Designing a minibinder for a Flavobacteriaceae RNA-binding protein

The target is an RNA-binding protein from Flavobacteriaceae, or possibly one domain of it.

Target sequence: MPKRHSEHLSLGDALKEFISENKLQKGIDKVDVRTAWTNLMGNGVNNYTTAVDLVNDTLYVSLSSSVLRQELSLGKSKIIAMLNEELGKDLIKKLVLR

Starting binder sequence: SLFKKTQKKLEKIIKKYIKTKDEKALKKALKKLIVDLQKDLIKNSPDGEYTEDDLAEEKIDKSADQFLRIVKRYLAANQ

Nothing here is measured in a lab: the structures and the effect of every change are computed predictions.

What does Q79N do at the binder's last residue, which has no stable contact with the target? The prediction hardly moves, so the starting design remains the template, the best design so far and the one on which the next change is made. Asparagine finds no lasting partner either, which probably explains why shortening this side chain matters so little.

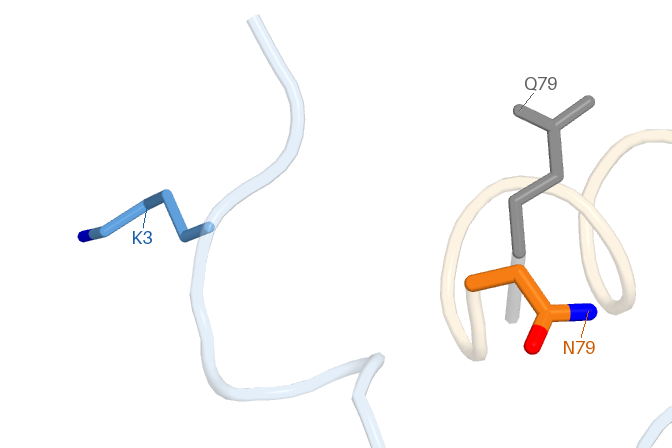
Q79N is shown near target K3, with the old side chain in gray, the new one in orange and the target in blue. Dashes in these pictures mark polar contacts in a single prediction; the text follows the consensus of the predictions, so the two can differ.

Binder P46 sits in the loop after helix 2 and rests against target D53. How does P46I fare? It comes out level with the template and is not kept. Isoleucine reaches target R34 as well as D53, but binder D47 loses its salt bridge to target K30, so the gain and the loss may cancel.

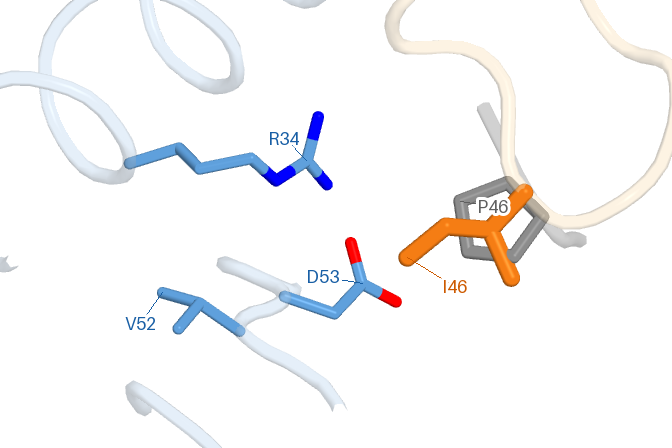
P46I is shown with target R34, V52 and D53.

On helix 3, binder S63 touches target F18. What follows from S63Q? The result is a better predicted binder and becomes the template. Glutamine keeps the F18 contact and also meets target N22, forming a hydrogen bond with it. Its greater length likely lets it lie against the aromatic ring while delivering an amide to the polar residue one helical turn along.

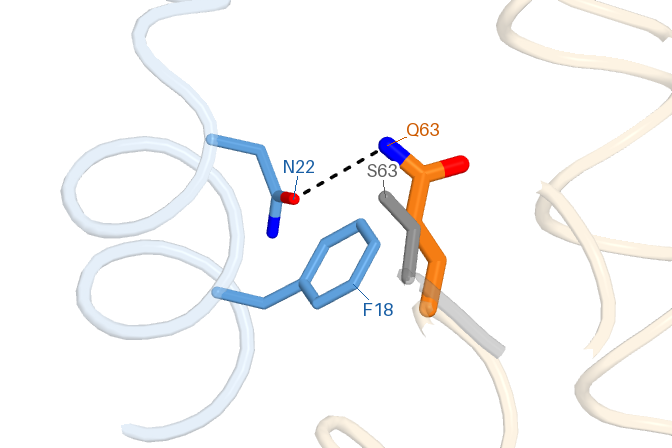
S63Q is shown with target F18 and N22.

Binder L41, on helix 2, lies against target G27 and I28, and binder Y50, in the loop, also covers G27. What happens with L41A+Y50F? Predicted affinity decreases sharply, and the pair is discarded. Alanine only grazes target V31, while phenylalanine contacts target L24 and G27. The lost leucine packing is a plausible cause, although this step alone cannot separate the two changes.

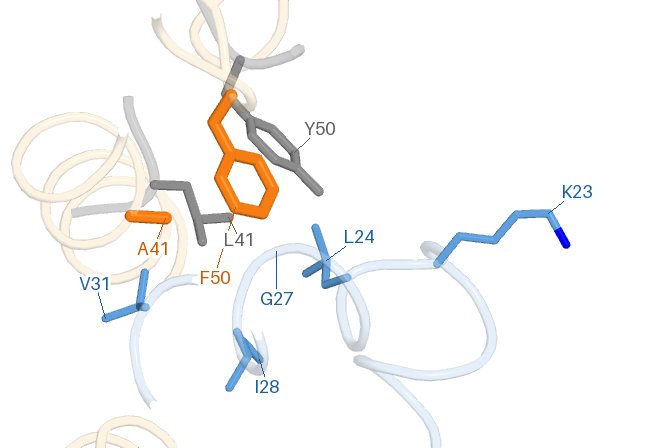
L41A+Y50F is shown with target K23, L24, G27, I28 and V31.

Binder K8, on helix 1, has no regular partner on the target. What is the effect of K8A? The calculation sees essentially no difference, and the template stands. Alanine also stays clear of the target, suggesting that the lysine and its charge contribute little to the interface.

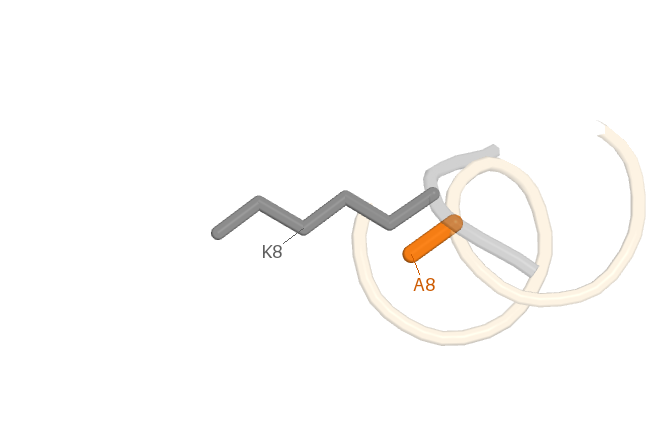
K8A is shown with no target residue close enough to draw.

In the binder's loop, D47 lies near the similarly charged target D53, while on helix 3, N78 hydrogen-bonds to the backbone of target L9. Where does D47E+N78Y land? It ties with the template in silico and is set aside. Glutamate leaves the two negative charges close together, and tyrosine trades the backbone bond for contact with target S6, apparently with no net benefit.

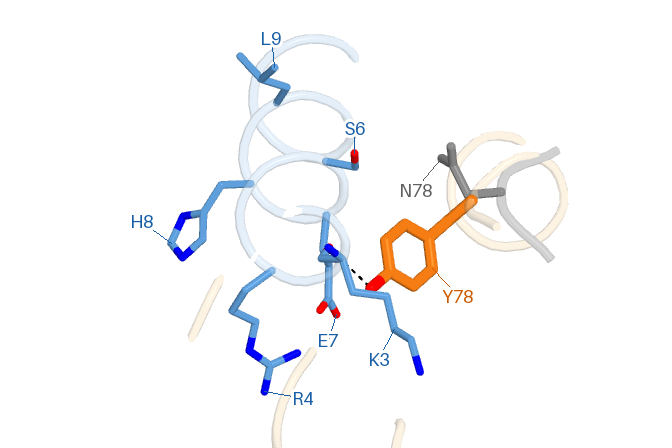
N78Y is shown with target K3, R4, S6, E7, H8 and L9.

What does Y50F do by itself, where the binder's tyrosine covers target G27? Predicted affinity holds steady, so tyrosine stays. Phenylalanine lies against target L24 and G27, and the hydroxyl appears dispensable. This points to L41A as the main cause of the earlier large drop. Glycine has no side chain, so the surface around target G27 probably needs a binder residue that reaches farther than alanine can.

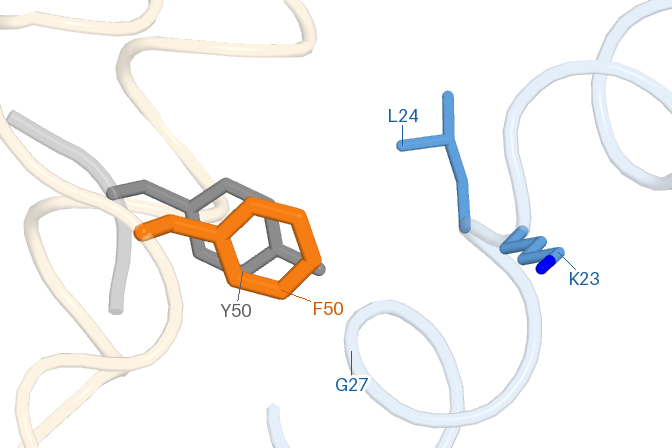
Y50F is shown with target K23, L24 and G27.

Binder R73, on helix 3, forms a salt bridge with target E17. How does R73K compare? The two designs are about even in the prediction, and arginine is retained. Lysine makes the same salt bridge, so either long, positive side chain seems able to serve.

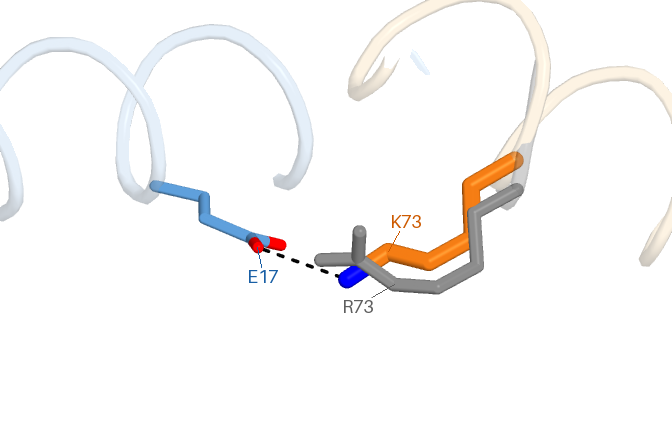
R73K is shown with target E17.

Along binder helix 1, L2 contacts target I28 and V31 and makes a backbone hydrogen bond to D32. Binder T6 touches target L15, and binder Q7 touches target G12. What comes of L2I+T6V+Q7H? The calculation has no clear preference, and none of the three is kept. Isoleucine and valine reproduce the old contacts, while histidine meets target L11 and hydrogen-bonds to the backbone of G12. The largely preserved packing may explain the even result.

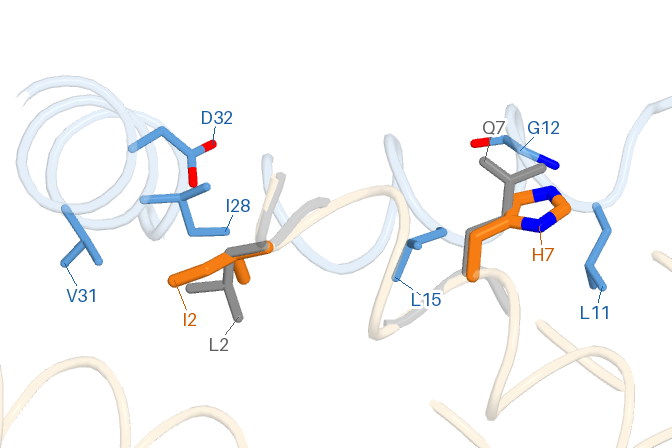
L2I+Q7H is shown with target L11, G12, L15, I28, V31 and D32.

Binder D40, on helix 2, just brushes target V31. On helix 3, binder Q66 hydrogen-bonds to target N22, and binder F67 contacts target L15 and F18. How does D40I+Q66H+F67L perform? It outperforms the template in silico and replaces it. Isoleucine settles against V31, histidine contacts F18 and hydrogen-bonds to target E21 and N22, and leucine retains only F18. Putting a nonpolar side chain instead of a charge beside valine could help, as could the histidine's contacts, but no single change can be credited.

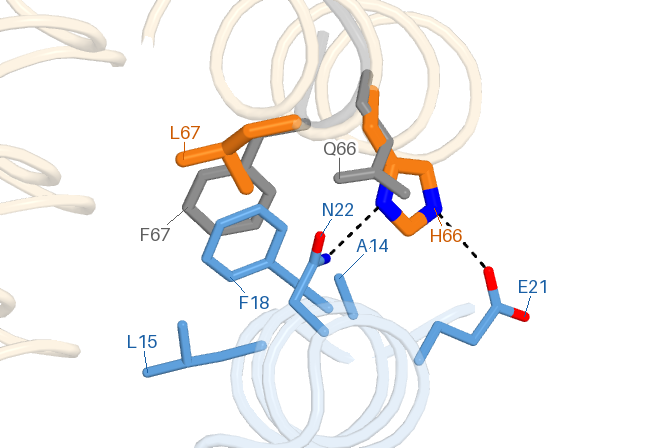
Q66H+F67L is shown with target A14, L15, F18, E21 and N22.

In this template, binder Y50 rests on target L24 and G27 and hydrogen-bonds to the backbone of K23 and G27. What does Y50Q bring? Predicted binding is about the same, and the template is unchanged. Glutamine merely skims target K23 and L24. The contacts do not explain why giving up so much costs so little.

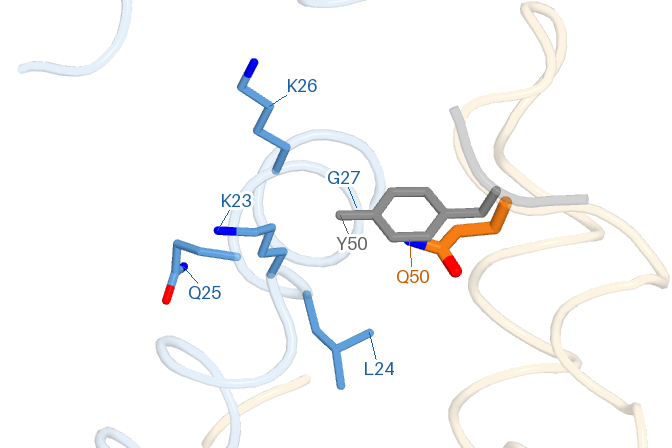
Y50Q is shown with target K23 through G27.

Binder I14, on helix 1, leans on target L11. What happens with I14E? It neither gains nor loses in the prediction and is not adopted. Glutamate still touches L11, perhaps through the nonpolar stem of its side chain. Meanwhile binder Y74 shifts from target L11 to D13 and A14, hinting that this end of the interface can adjust.

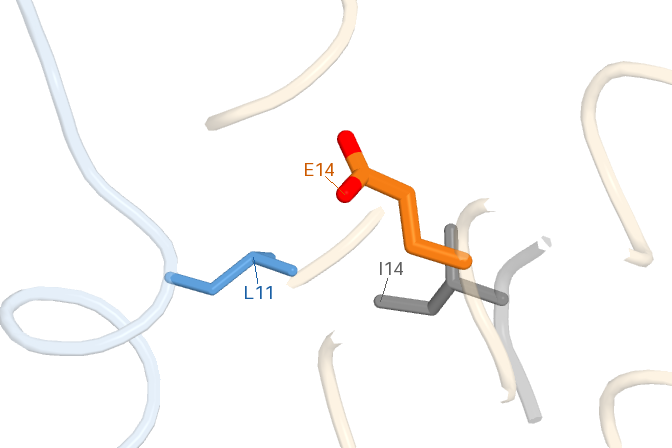
I14E is shown with target L11.

Binder L41 now sits against target L24, G27 and I28. How does L41M turn out? It matches the template in silico, so leucine stays. Methionine covers the same target residues, which alanine did not. Together, these variants suggest that the site needs nonpolar bulk but accepts more than one shape.

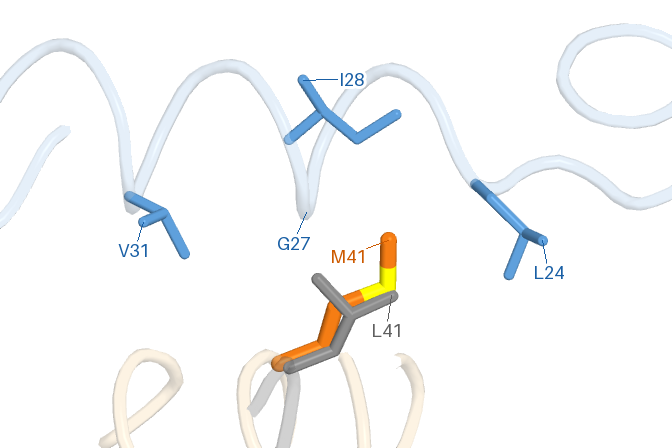
L41M is shown with target L24, G27, I28 and V31.

Binder Q7 now touches target L11, and binder E49, in the loop, touches target K26. What is the effect of Q7E+E49L? The pair comes out ahead in the prediction and joins the template. Glutamate keeps L11 and hydrogen-bonds to the backbone of target G12. Leucine lies against target K26 and K30, probably along their hydrocarbon stems, and nearby binder P46 and D47 gain contacts with target D53 and V55, respectively. A better-seated loop may be the reason, though neither change is tested alone.

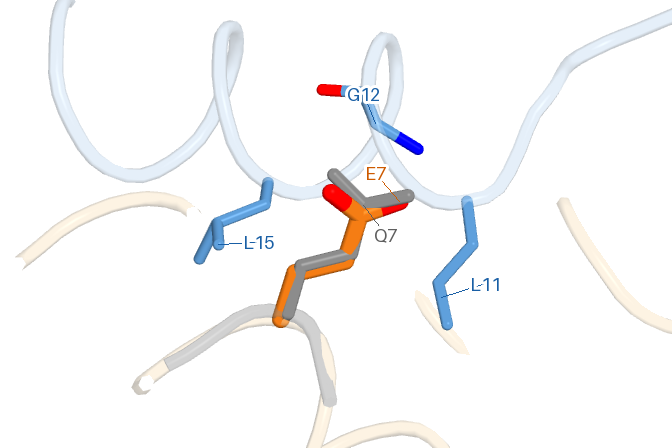
Q7E is shown with target L11, G12 and L15.

Binder E7 holds that bond to target G12, and both it and binder E11 contact target L11. What does E7P+E11R do? It is strongly disfavored by the calculation and is dropped. Arginine still touches L11, but proline contacts target L15 instead, and binder F3 loses its packing against target G12, L15 and K16. Proline cannot make the glutamate's hydrogen bond and tends to distort helices, so it may displace the start of helix 1. A contribution from the charge reversal at binder position 11 cannot be excluded.

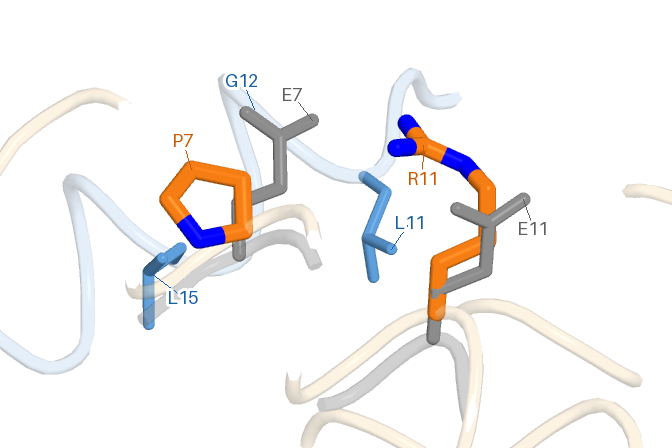
E7P+E11R is shown with target L11, G12 and L15.

Binder L26, on helix 2, makes no lasting target contact, whereas binder H66 touches target F18 and E21 and hydrogen-bonds to N22. How does L26M+H66N compare? Predicted affinity is little changed, and the template stays. Methionine remains off the interface, and asparagine hydrogen-bonds to E21 and N22, while binder R69 gains a salt bridge to E21. These polar contacts may make up for the loss of the histidine ring.

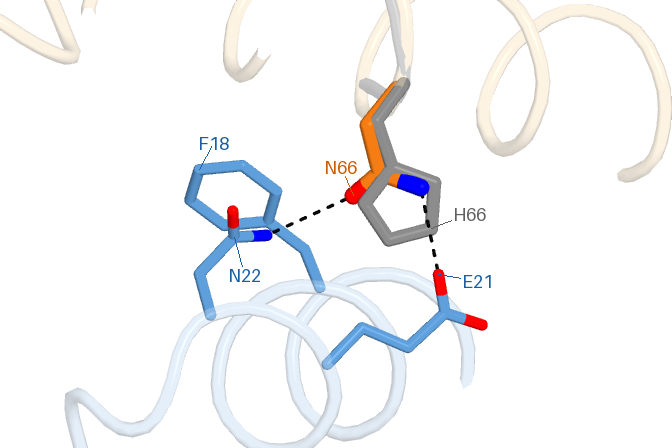
H66N is shown with target F18, E21 and N22.

With binder I14 still against target L11, what follows from I14K? This step is a draw in the prediction, and isoleucine is retained. Lysine touches L11 too. Since nonpolar, negative and positive side chains all fare alike, the position probably lies at the rim of the interface, where a charged tip can reach water.

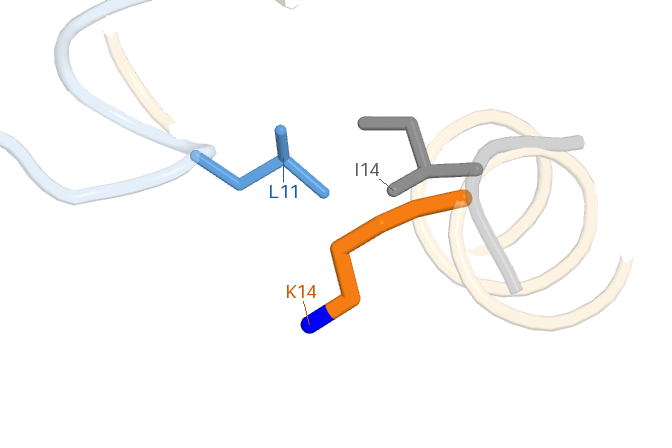
I14K is shown with target L11.

Binder L10, on helix 1, contacts target L11 and L15, while binder L37, on helix 2, lightly touches target I19 and L24. Where does L10F+L37A land? It is a poorer predicted binder and is not carried forward. Phenylalanine keeps the old partners and adds target A14, and alanine has no stable target contact. The larger ring may crowd its site, or the alanine may leave a gap beneath the interface, but the paired changes leave the cause open.

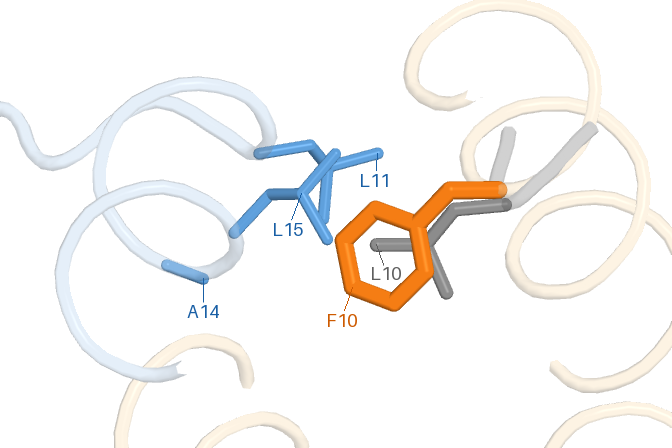
L10F is shown with target L11, A14 and L15.

Binder N44, at the end of helix 2, contacts target V31 and R34 and hydrogen-bonds to the latter. Binder A77, on helix 3, grazes target E7 and L9. What comes of N44K+A77G? The design falls far behind in the prediction, and the template stands. Lysine keeps V31 but engages R34 only through a backbone hydrogen bond, and glycine makes a backbone hydrogen bond to target H8. A positive charge beside R34 may be repelled, and glycine may loosen helix 3, so either change or both could be responsible.

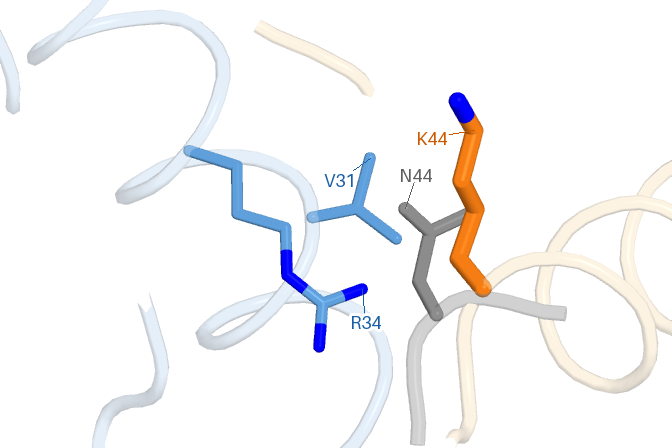
N44K is shown with target V31 and R34.

The best design overall carries Q7E+D40I+E49L+S63Q+Q66H+F67L. It is a far better predicted binder than the starting design, and its interface is modelled with confidence.

Final binder sequence: SLFKKTEKKLEKIIKKYIKTKDEKALKKALKKLIVDLQKILIKNSPDGLYTEDDLAEEKIDKQADHLLRIVKRYLAANQ

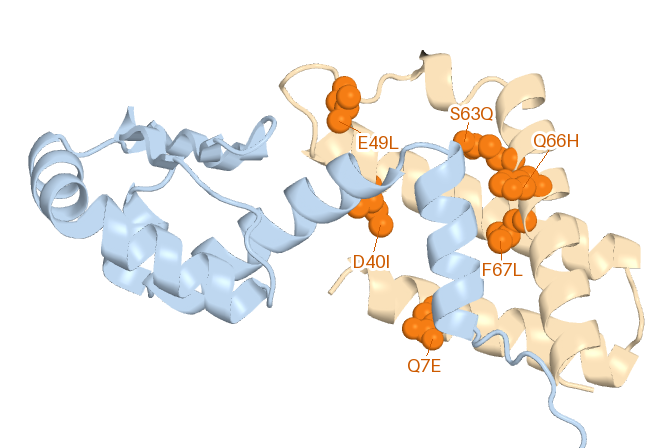
The final complex is shown with the target in pale blue, the binder in pale orange and the side chains that differ from the start as orange spheres.

The predictions favor a binder that covers the nonpolar faces of the target's helices, from L11, L15 and F18 to L24, I28 and V31. In the model, binder L2, F3, T6 and L10 supply much of this cover from helix 1, and binder I34, L67 and I70 gather around target F18. Binder position 41 appears to need a sizeable nonpolar side chain, such as leucine or methionine, over target G27 and I28.

Around that core, the favored designs use side chains that combine packing with polar contacts. Glutamine at binder position 63, spanning target F18 and N22, is the only gain traced to one change, although its hydrogen bond comes and goes. Histidine or asparagine at binder position 66 suits target E21 and N22, arginine or lysine at 73 pairs with target E17, and neutral asparagine at 44 bonds to target R34. Binder E7 beside target G12 and binder L49 along target K26 and K30 are favored as a pair, and binder I40, H66 and L67 as a group. Binder positions 8, 14, 46, 50 and 79 tolerate the single changes tried.

The calculations argue against shrinking binder L41. With less certainty, because each is seen only in a pair, they also discourage proline at binder position 7 with arginine at 11, phenylalanine at 10 with alanine at 37, and lysine at 44 with glycine at 77. Overall, they favor intact helices, well-filled nonpolar contacts and polar side chains long enough to reach their partners.